# Side-chain changes in a minibinder against an SDR oxidoreductase

The target is an SDR family NAD(P)-dependent oxidoreductase from Moraxellaceae, or possibly one domain of it: MNIFRRKKSSQGCIVVIGTHVEALSQALLPQAQSQKLALYQVSHSQQYNTLHHEALNQLTSVNANLIDPKAMVQLFKKIKQAGHVVELVVFQPATPIEIASTDLTPEYIQQRWQDIGLSAITIAQHAIKSMLPRQQGKFIALGSMHASEPDSGWLADGALQAGNRALFQSLAREFQPQGIQCCYMALSGWSTENMQTAQAIAQTCWHIYQQPRSAWSQELSLYR

The starting design is a helical minibinder of 63 residues: MTWAEKLWREILEEDSEEYKEYLREYSDGDLEELREAFRNLGISFPGSEEIAERLIREVLRDS

Computed backbone of the complex, before any changes:
């Protein structure tokens, strides 16, 4: 068996994983279908760790605890068992929230850490591991301009996004020599509920997906 | 230890039978041929040679 050359019968897939991923998944779906790529929409749920599958229109919807390594093992095992090869992972962390510094509590910061930073680390380990045997794949994190342009009111989420930006720089240095593109996409003033925003993000994801190795972006900014 | 080393060690342990099946296809029990087959995978990190030798010994023992 030759696990290092993808068999012709294997289908590529895209994994959209994170918080409020429905708009982005819908925005990605038309081109995924036209390129015959399966689409996994993975929504974070702390109380729900059972995967469920909807095969209609090549879309599979999953609820999983994104900070639980066992849930991530189960997710990627299910994808492999379905005969799918992971070609692109798009991580959408919780959207940054403006909050006054006087309202920050340890409990609030811990929850934001889970939704933004810890989930990024947990997902990165499994996403990249799924790509390493072929030494091929692309991993995009949605981020924030507050990562590099901090501002008052963004203390918690700005710091967490700065951590994610640094994480992706480190991943790029470690895994791009092994054929895996890692890209941080900084967003400015975007709402996850805005379908026009989701379509712009999706267009950029497809641009990154199509980049040849000689022209890989490691960081992009979407302004407006 | 880098993430690349950690993840590769996990892969080679968890999928070891798949890698051994690869080695069997490219070698008929010759130690140096098995080493060359493994090198052709392009897996390179500190300690990868030690893991390769372990897998090769298992292939030779089973053949």
């Amino acid at each position: 068996m030759n696990i290092f050359r993808r068999k012709k019968s294997s289908q590529g897939c895209i994994v959209v994983i994170g918080t409020h991923v429905e708009a982005l998944s819908q925005a990605l779906l038309p081109q995924a279908q036209s390129q015959k790529l399966a689409l996994y929409q993975v929504s974070h749920s702390q109380q729900y760790n059972t995967l469920h599958h909807e095969a209609l229109n090549q879309l599979t919807s999953v609820n999983a605890n994104l900070i639980d390594p066992k849930a991530m093992v189960q997710l990627f095992k299910k994808i492999k068992q379905a005969g799918h090869v992971v070609e692109l992972v798009v991580f959408q962390p919780a959207t940054p929230i403006e909050i006054a510094s006087t309202d920050l509590t340890p409990e609030y910061i811990q929850q934001r850490w889970q939704d933004i930073g810890l989930s990024a680390i947990t997902i990165a380990q499994h996403a990249i591991k799924s790509m390493l045997p072929r030494q091929q794949g692309k991993f995009i994190a949605l981020g924030s301009m507050h990562a590099s342009e901090p501002d008052s009111g963004w203390l918690a989420d700005g710091a967490l996004q700065a951590g994610n930006r640094a994480l992706f720089q480190s991943l790029a240095r470690e895994f791009q020599p092994q054929g895996i593109q890692c890209c941080y996409m900084a967003l400015s003033g975007w709402s996850t509920e805005n379908m026009q925003t989701a379509q712009a993000i999706a267009q950029t994801c497809w641009h990154i997906y199509q980049q040849p190795r000689s022209a890989w972006s490691q960081e992009l900014s979407l302004y407006r | 230890m880098t993430w690349a080393e950690k993840l590769w060690r996990e892969i080679l342990e968890e999928d070891s039978e798949e890698y051994k099946e690869y080695l069997r296809e490219y070698s008929d029990g010759d130690l140096e041929e098995l080493r060359e087959a493994f090198r052709n995978l392009g897996i390179s990190f500190p300690g990868s040679e030690e893991i390769a030798e372990r897998l090769i010994r298992e292939v030779l023992r089973d053949s």

The site combines a largely nonpolar surface around target L132, P133 and F175, a charged rim including K80, K129 and E174, and the N-terminal residues I3 and F4. The binder presents its first helix, with W3, L7, W8 and I11 against the nonpolar surface and acidic side chains facing the lysines. Each step modifies the best design so far, the current lead. All structures and effects described here are model predictions, untested by experiment.

## Step 1: Y22L

Following Y22L, the binder is predicted to bind more weakly. Y22, in helix 1, rests against target F4, and leucine gives up that aromatic pairing. The variant cannot be placed reliably on the target, so its contacts are unknown. The starting design remains the current lead.

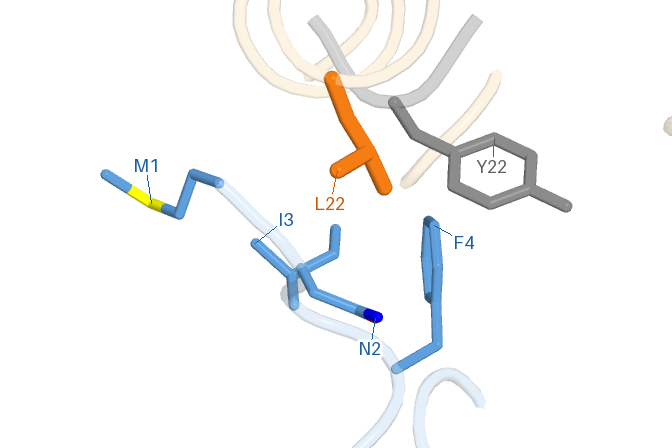
Y22L is overlaid on the earlier pose near target I3 and F4, with the old side chain gray, the new one orange and target residues blue. The close-ups each come from a single predicted structure, whose polar contacts are dashed; only those that persist from model to model count as bonds in the text.

## Step 2: L7F, Y22L and Y26H

Checked in silico, L7F, Y22L and Y26H together look like a large downgrade. In helix 1, L7 lies against target I128, K129, L132 and F175, Y22 meets target F4, and Y26 has no stable partner. No dependable pose emerges to show which change matters, and the set is discarded.

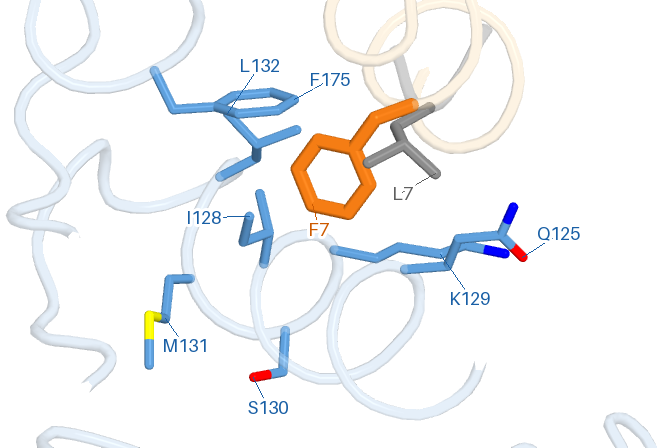
L7F is overlaid on the earlier pose among target I128, K129, L132 and F175.

## Step 3: Y22L and L31E

Y22L with L31E is expected to raise affinity. The pose shifts, and L22 reaches target P133 and R134 as well as F4. Binder Y19 gains target P133 and Y26 gains target I3, while L7 loses target I128. Binder D15 replaces E14 in pairing with target K129.

Since Y22L alone fares worse, L31E makes the difference, yet position 31 in helix 2 has no lasting target contact in either form. Its effect is presumably indirect, perhaps through the arrangement of the helices. Both changes enter the current lead.

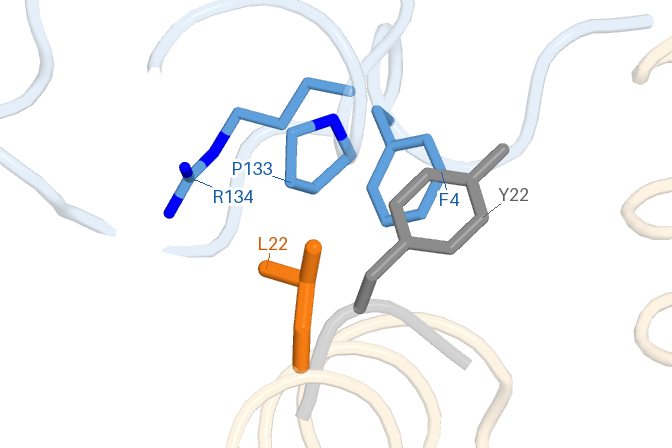
Y22L is shown near target F4, P133 and R134, with the old binder overlaid on the new pose.

## Step 4: L41I

Following L41I, the binder is predicted to bind more strongly. In the shifted pose, this helix 2 residue hydrogen-bonds to target Q178 through its backbone, and isoleucine does the same. The contacts therefore do not explain the gain. L41I is carried forward.

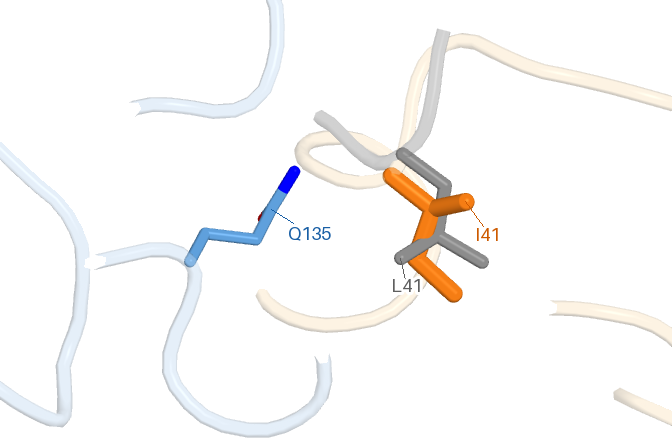
L41I is shown beside target Q135.

## Step 5: A4G, E10K and E36R

In silico, A4G, E10K and E36R amount to a large downgrade, with no trustworthy pose. Binder A4 sits against target E174 and F175, E10 forms a salt bridge with target K129, and E36 only grazes target M1 and I3. Glycine may loosen helix 1, and lysine would put like charges together, but the effects cannot be separated. None is kept.

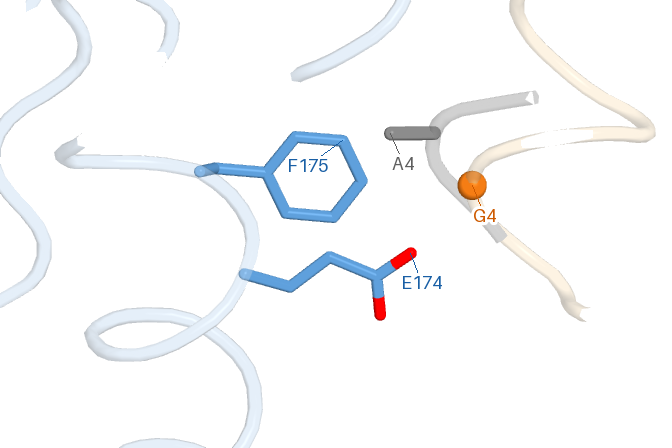
A4G is overlaid on the earlier pose beside target E174 and F175.

## Step 6: E25Q, Y26W and E33Y

E25Q, Y26W and E33Y are expected to lower affinity. Binder Y26 lies against target I3, F4 and K8 and makes a backbone hydrogen bond with K7; the bulkier tryptophan meets R5, R6 and R134 instead. Y33 retains target I3 and adds a hydrogen bond to the F4 backbone, while Q25 loses a marginal contact.

Binder E18 gains a salt bridge to target R134, but W8 loses target P133, L22 loses target F4 and D15 loses target K129. These losses may outweigh the gains, and the current lead stands.

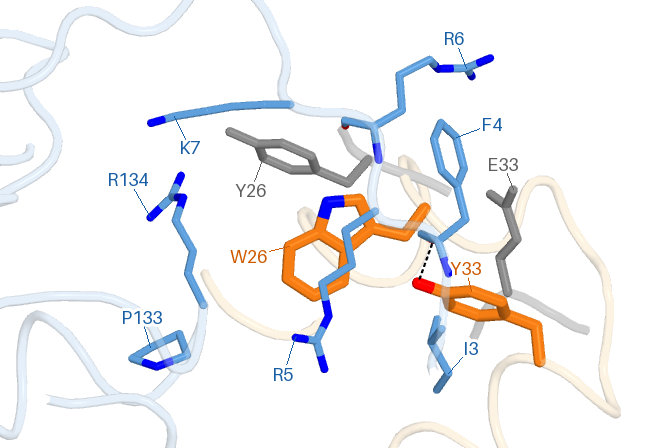
Y26W and E33Y are shown with target I3 to K7, P133 and R134.

## Step 7: A4P and D15G

Following A4P and D15G, predicted binding is much weaker. Proline still touches target E174 and F175, but it has no amide hydrogen to donate, and the backbone hydrogen bond to E174 disappears. So do the bonds from binder T2 and W3 to that glutamate, suggesting a disturbed helix start. G15 also forfeits the salt bridge to target K129. Either change could be costly, and both are dropped.

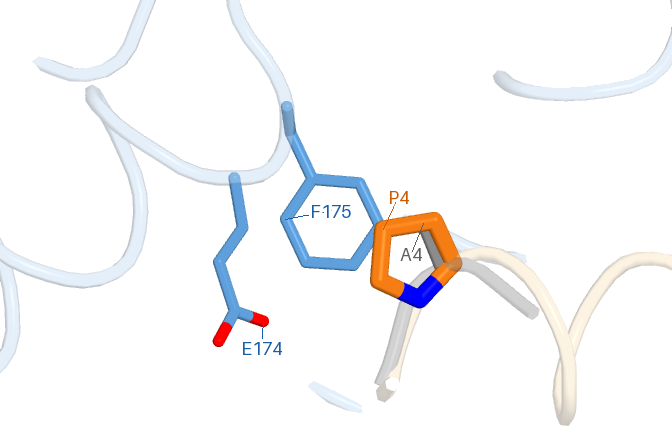
A4P is shown beside target E174 and F175.

## Step 8: L22A

Checked computationally, L22A looks like a large downgrade. Alanine retains target F4 but no longer reaches P133 or R134, and binder Y26 loses target K8. New contacts from binder Y19 to target F4 and from the I41 backbone to target Q135 do not compensate. Leucine appears to bridge the target's N-terminus and the P133 region, which a methyl group is too short to do. L22 stays.

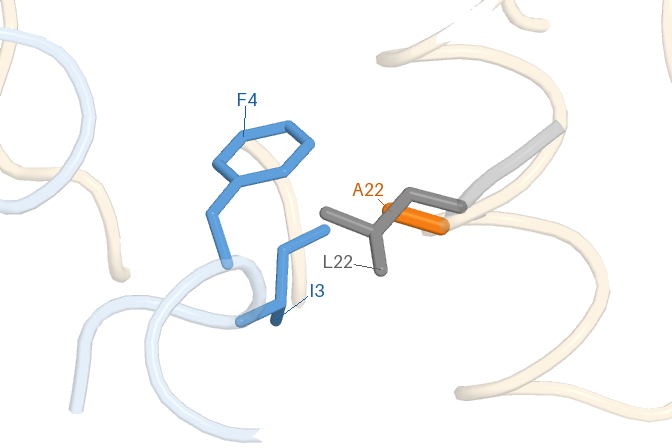
L22A is shown near target I3 and F4, with the old binder overlaid on the new pose.

## Step 9: E36Q

E36Q is expected to leave affinity about the same. Glutamate at this helix 2 position brushes target M1 and I3, and glutamine brushes only M1. Binder Y26 again loses target K8, which suggests that neither this contact nor the charge at 36 contributes much. The change is not adopted.

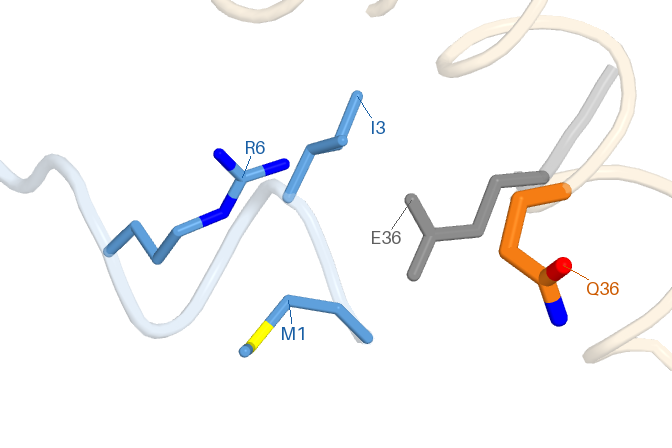
E36Q is shown near target M1, I3 and R6.

## Step 10: A37Q

Following A37Q, the binder is predicted to bind about as strongly as before. Alanine, in helix 2, skims target I3 and Q135, whereas the longer glutamine settles against F4. Binder Y26 adds a backbone hydrogen bond with target R6. These additions bring no evident benefit, and A37 is retained.

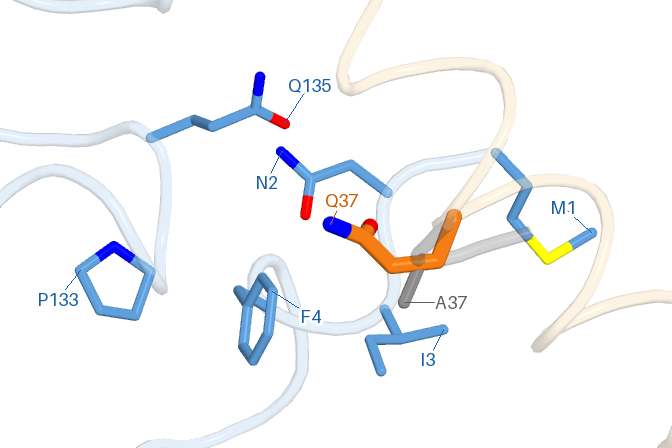
A37Q is shown near target I3, F4, P133 and Q135.

## Step 11: L7R and I11L

In silico, L7R with I11L is a large downgrade, and the pose becomes unreliable. Binder L7 contacts target K129, L132 and F175, while I11, a helical turn away, covers K129, L132 and P133. Arginine would bring positive charge into a nonpolar patch beside a lysine, a plausible penalty, although I11L may also contribute. Neither is kept.

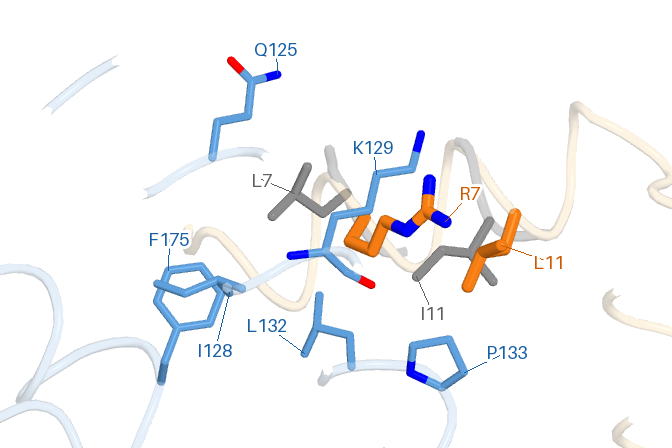
L7R and I11L are overlaid on the earlier pose near target K129, L132, P133 and F175.

## Step 12: L7R and I41A

L7R with I41A is expected to lower affinity sharply. The binder adopts a different pose, in which R7 leaves the nonpolar patch and hydrogen-bonds to target Q135. A41 lies against target R134, its backbone bonding to Q136 instead of Q178. This again suggests that the patch disfavors arginine, though L7R is not isolated. The current lead is unchanged.

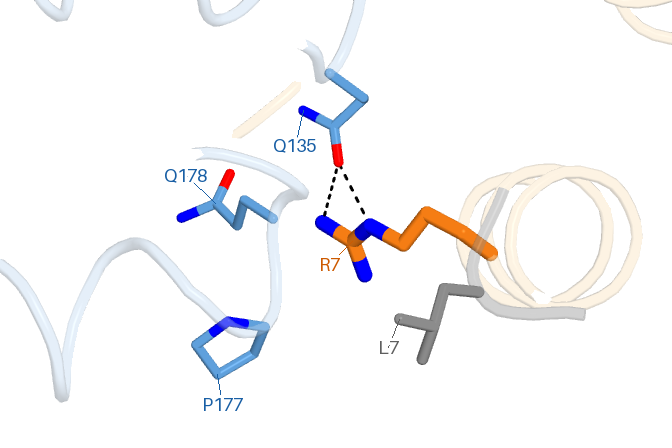
L7R is shown near target Q135, P177 and Q178, with the old binder overlaid on the new pose.

## Step 13: E10W and E18Y

Following E10W and E18Y, the binder is predicted to bind far more weakly, and its placement is uncertain. These helix 1 glutamates form salt bridges with target K129 and K80, respectively. Neutral aromatic rings cannot reproduce that charge pairing, which probably explains the decline. Both glutamates stay.

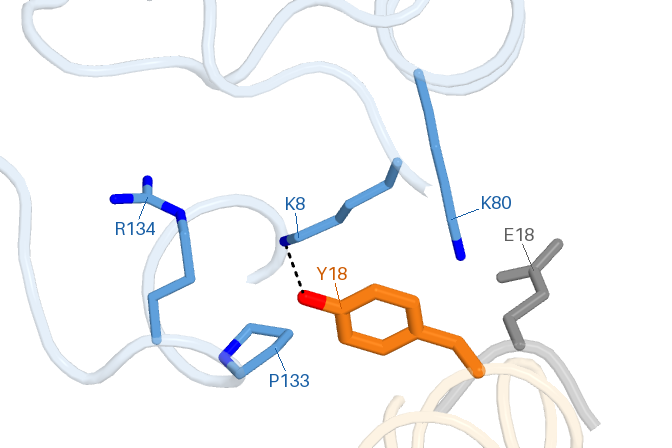
E18Y is shown near target K8, K80, P133 and R134.

## Step 14: L22T and E36S

Checked in silico, L22T with E36S looks like a large downgrade. Threonine keeps target F4 and hydrogen-bonds to K80 but, like alanine, loses P133 and R134. Binder Y19 and L23 move against target F4, while S36 makes no persistent contact. The resemblance to L22A points to the shortened side chain at 22, without excluding a role for E36S. Both are discarded.

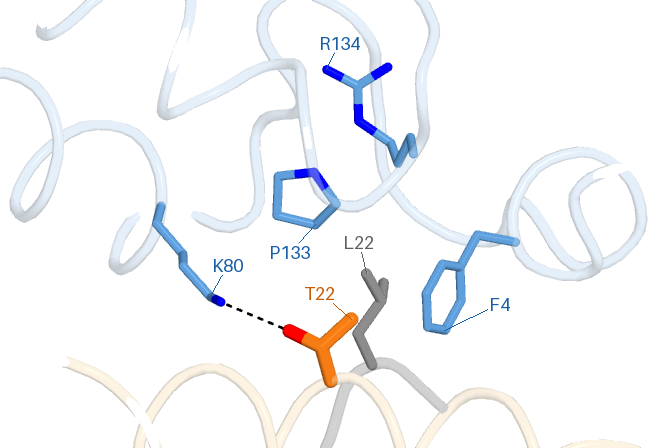
L22T is shown among target F4, K80, P133 and R134.

## Step 15: L7F, Y26H and S48Y

L7F, Y26H and S48Y are expected to raise affinity. Phenylalanine preserves the contacts with target K129, L132 and F175 and adds Q125, plausibly filling the patch more fully. Histidine keeps target I3 and F4, trades K8 for K7 and hydrogen-bonds to the K7 backbone. Binder E10 also lies against target K129, while position 48 in helix 3 remains without a steady contact.

No single change can be credited, and all three enter the current lead. L7F and Y26H also feature in the much poorer variant of step 2, which lacks L31E, L41I and S48Y, so their value seems to depend on context.

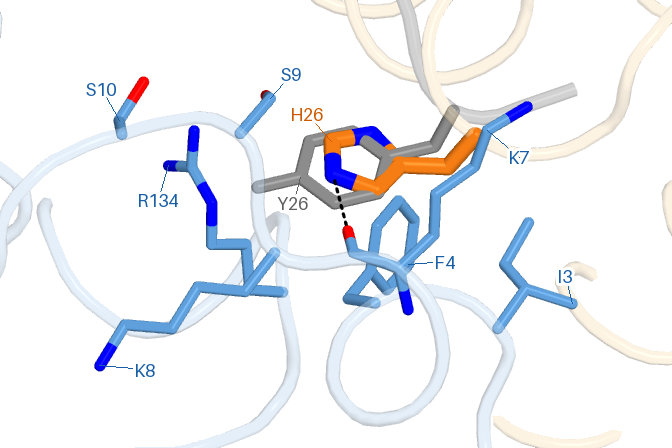
Y26H is shown beside target I3, F4 and K7 to S10.

## Step 16: E18Q and E25A

Following E18Q and E25A, predicted binding is much weaker, and no credible pose is found. Binder E18 forms a salt bridge with target K80, whereas E25 only skirts target K7 and S9. Glutamine preserves size but removes charge, so the lost bridge is the likelier cause, though this remains an inference. Neither change is kept.

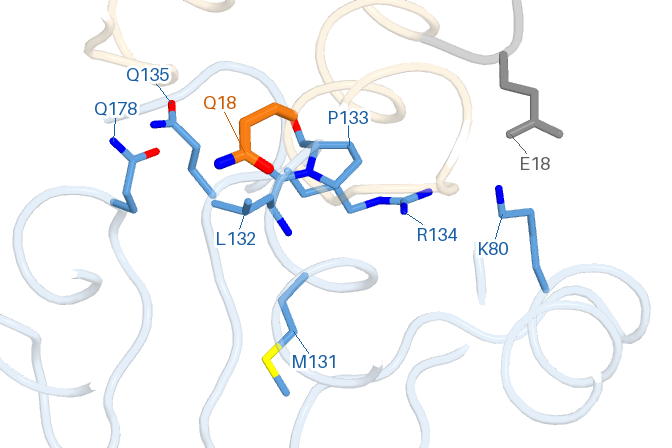
E18Q is overlaid on the earlier pose near target K80, P133 and R134.

## The final design

The best design overall comes from step 15 and carries L7F, Y22L, Y26H, L31E, L41I and S48Y: MTWAEKFWREILEEDSEEYKELLREHSDGDEEELREAFRNIGISFPGYEEIAERLIREVLRDS

It is predicted to bind far better than the starting design, with a confidently modelled interface.

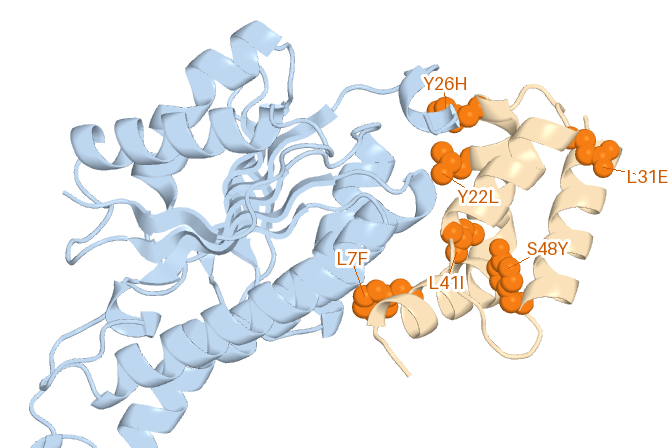
The final complex is shown with the target pale blue, the binder pale orange and side chains that differ from the start as orange spheres.

## What the predictions favor at this site

The predictions favor a nonpolar face on helix 1, with binder W3, F7, W8, I11 and Y19 covering the target surface from I121 and Q125 to L132, P133 and F175. Position 7 suits leucine or, in the final context, phenylalanine; both variants with arginine fare badly. In the shifted pose, position 22 favors a hydrophobic side chain long enough to join target F4 to P133 and R134, as leucine does and alanine and threonine do not.

Around this core, the models favor acids facing the target's basic residues: binder E10 with K129, E18 with K80 and, in the final complex, D28 with K7 and E33 with R6. Every variant that replaces E10 or E18 is much poorer, although each carries other changes. The start of helix 1 appears to need its hydrogen bonds to target E174, which argues for keeping A4 and avoiding proline or glycine there.

Against the target's N-terminus, tyrosine and histidine at binder position 26 preserve contacts that the tryptophan variant loses. Glutamine at 36 or 37 makes little difference. Finally, the predictions favor E31 alongside L22, and isoleucine at 41, although direct contacts explain neither preference.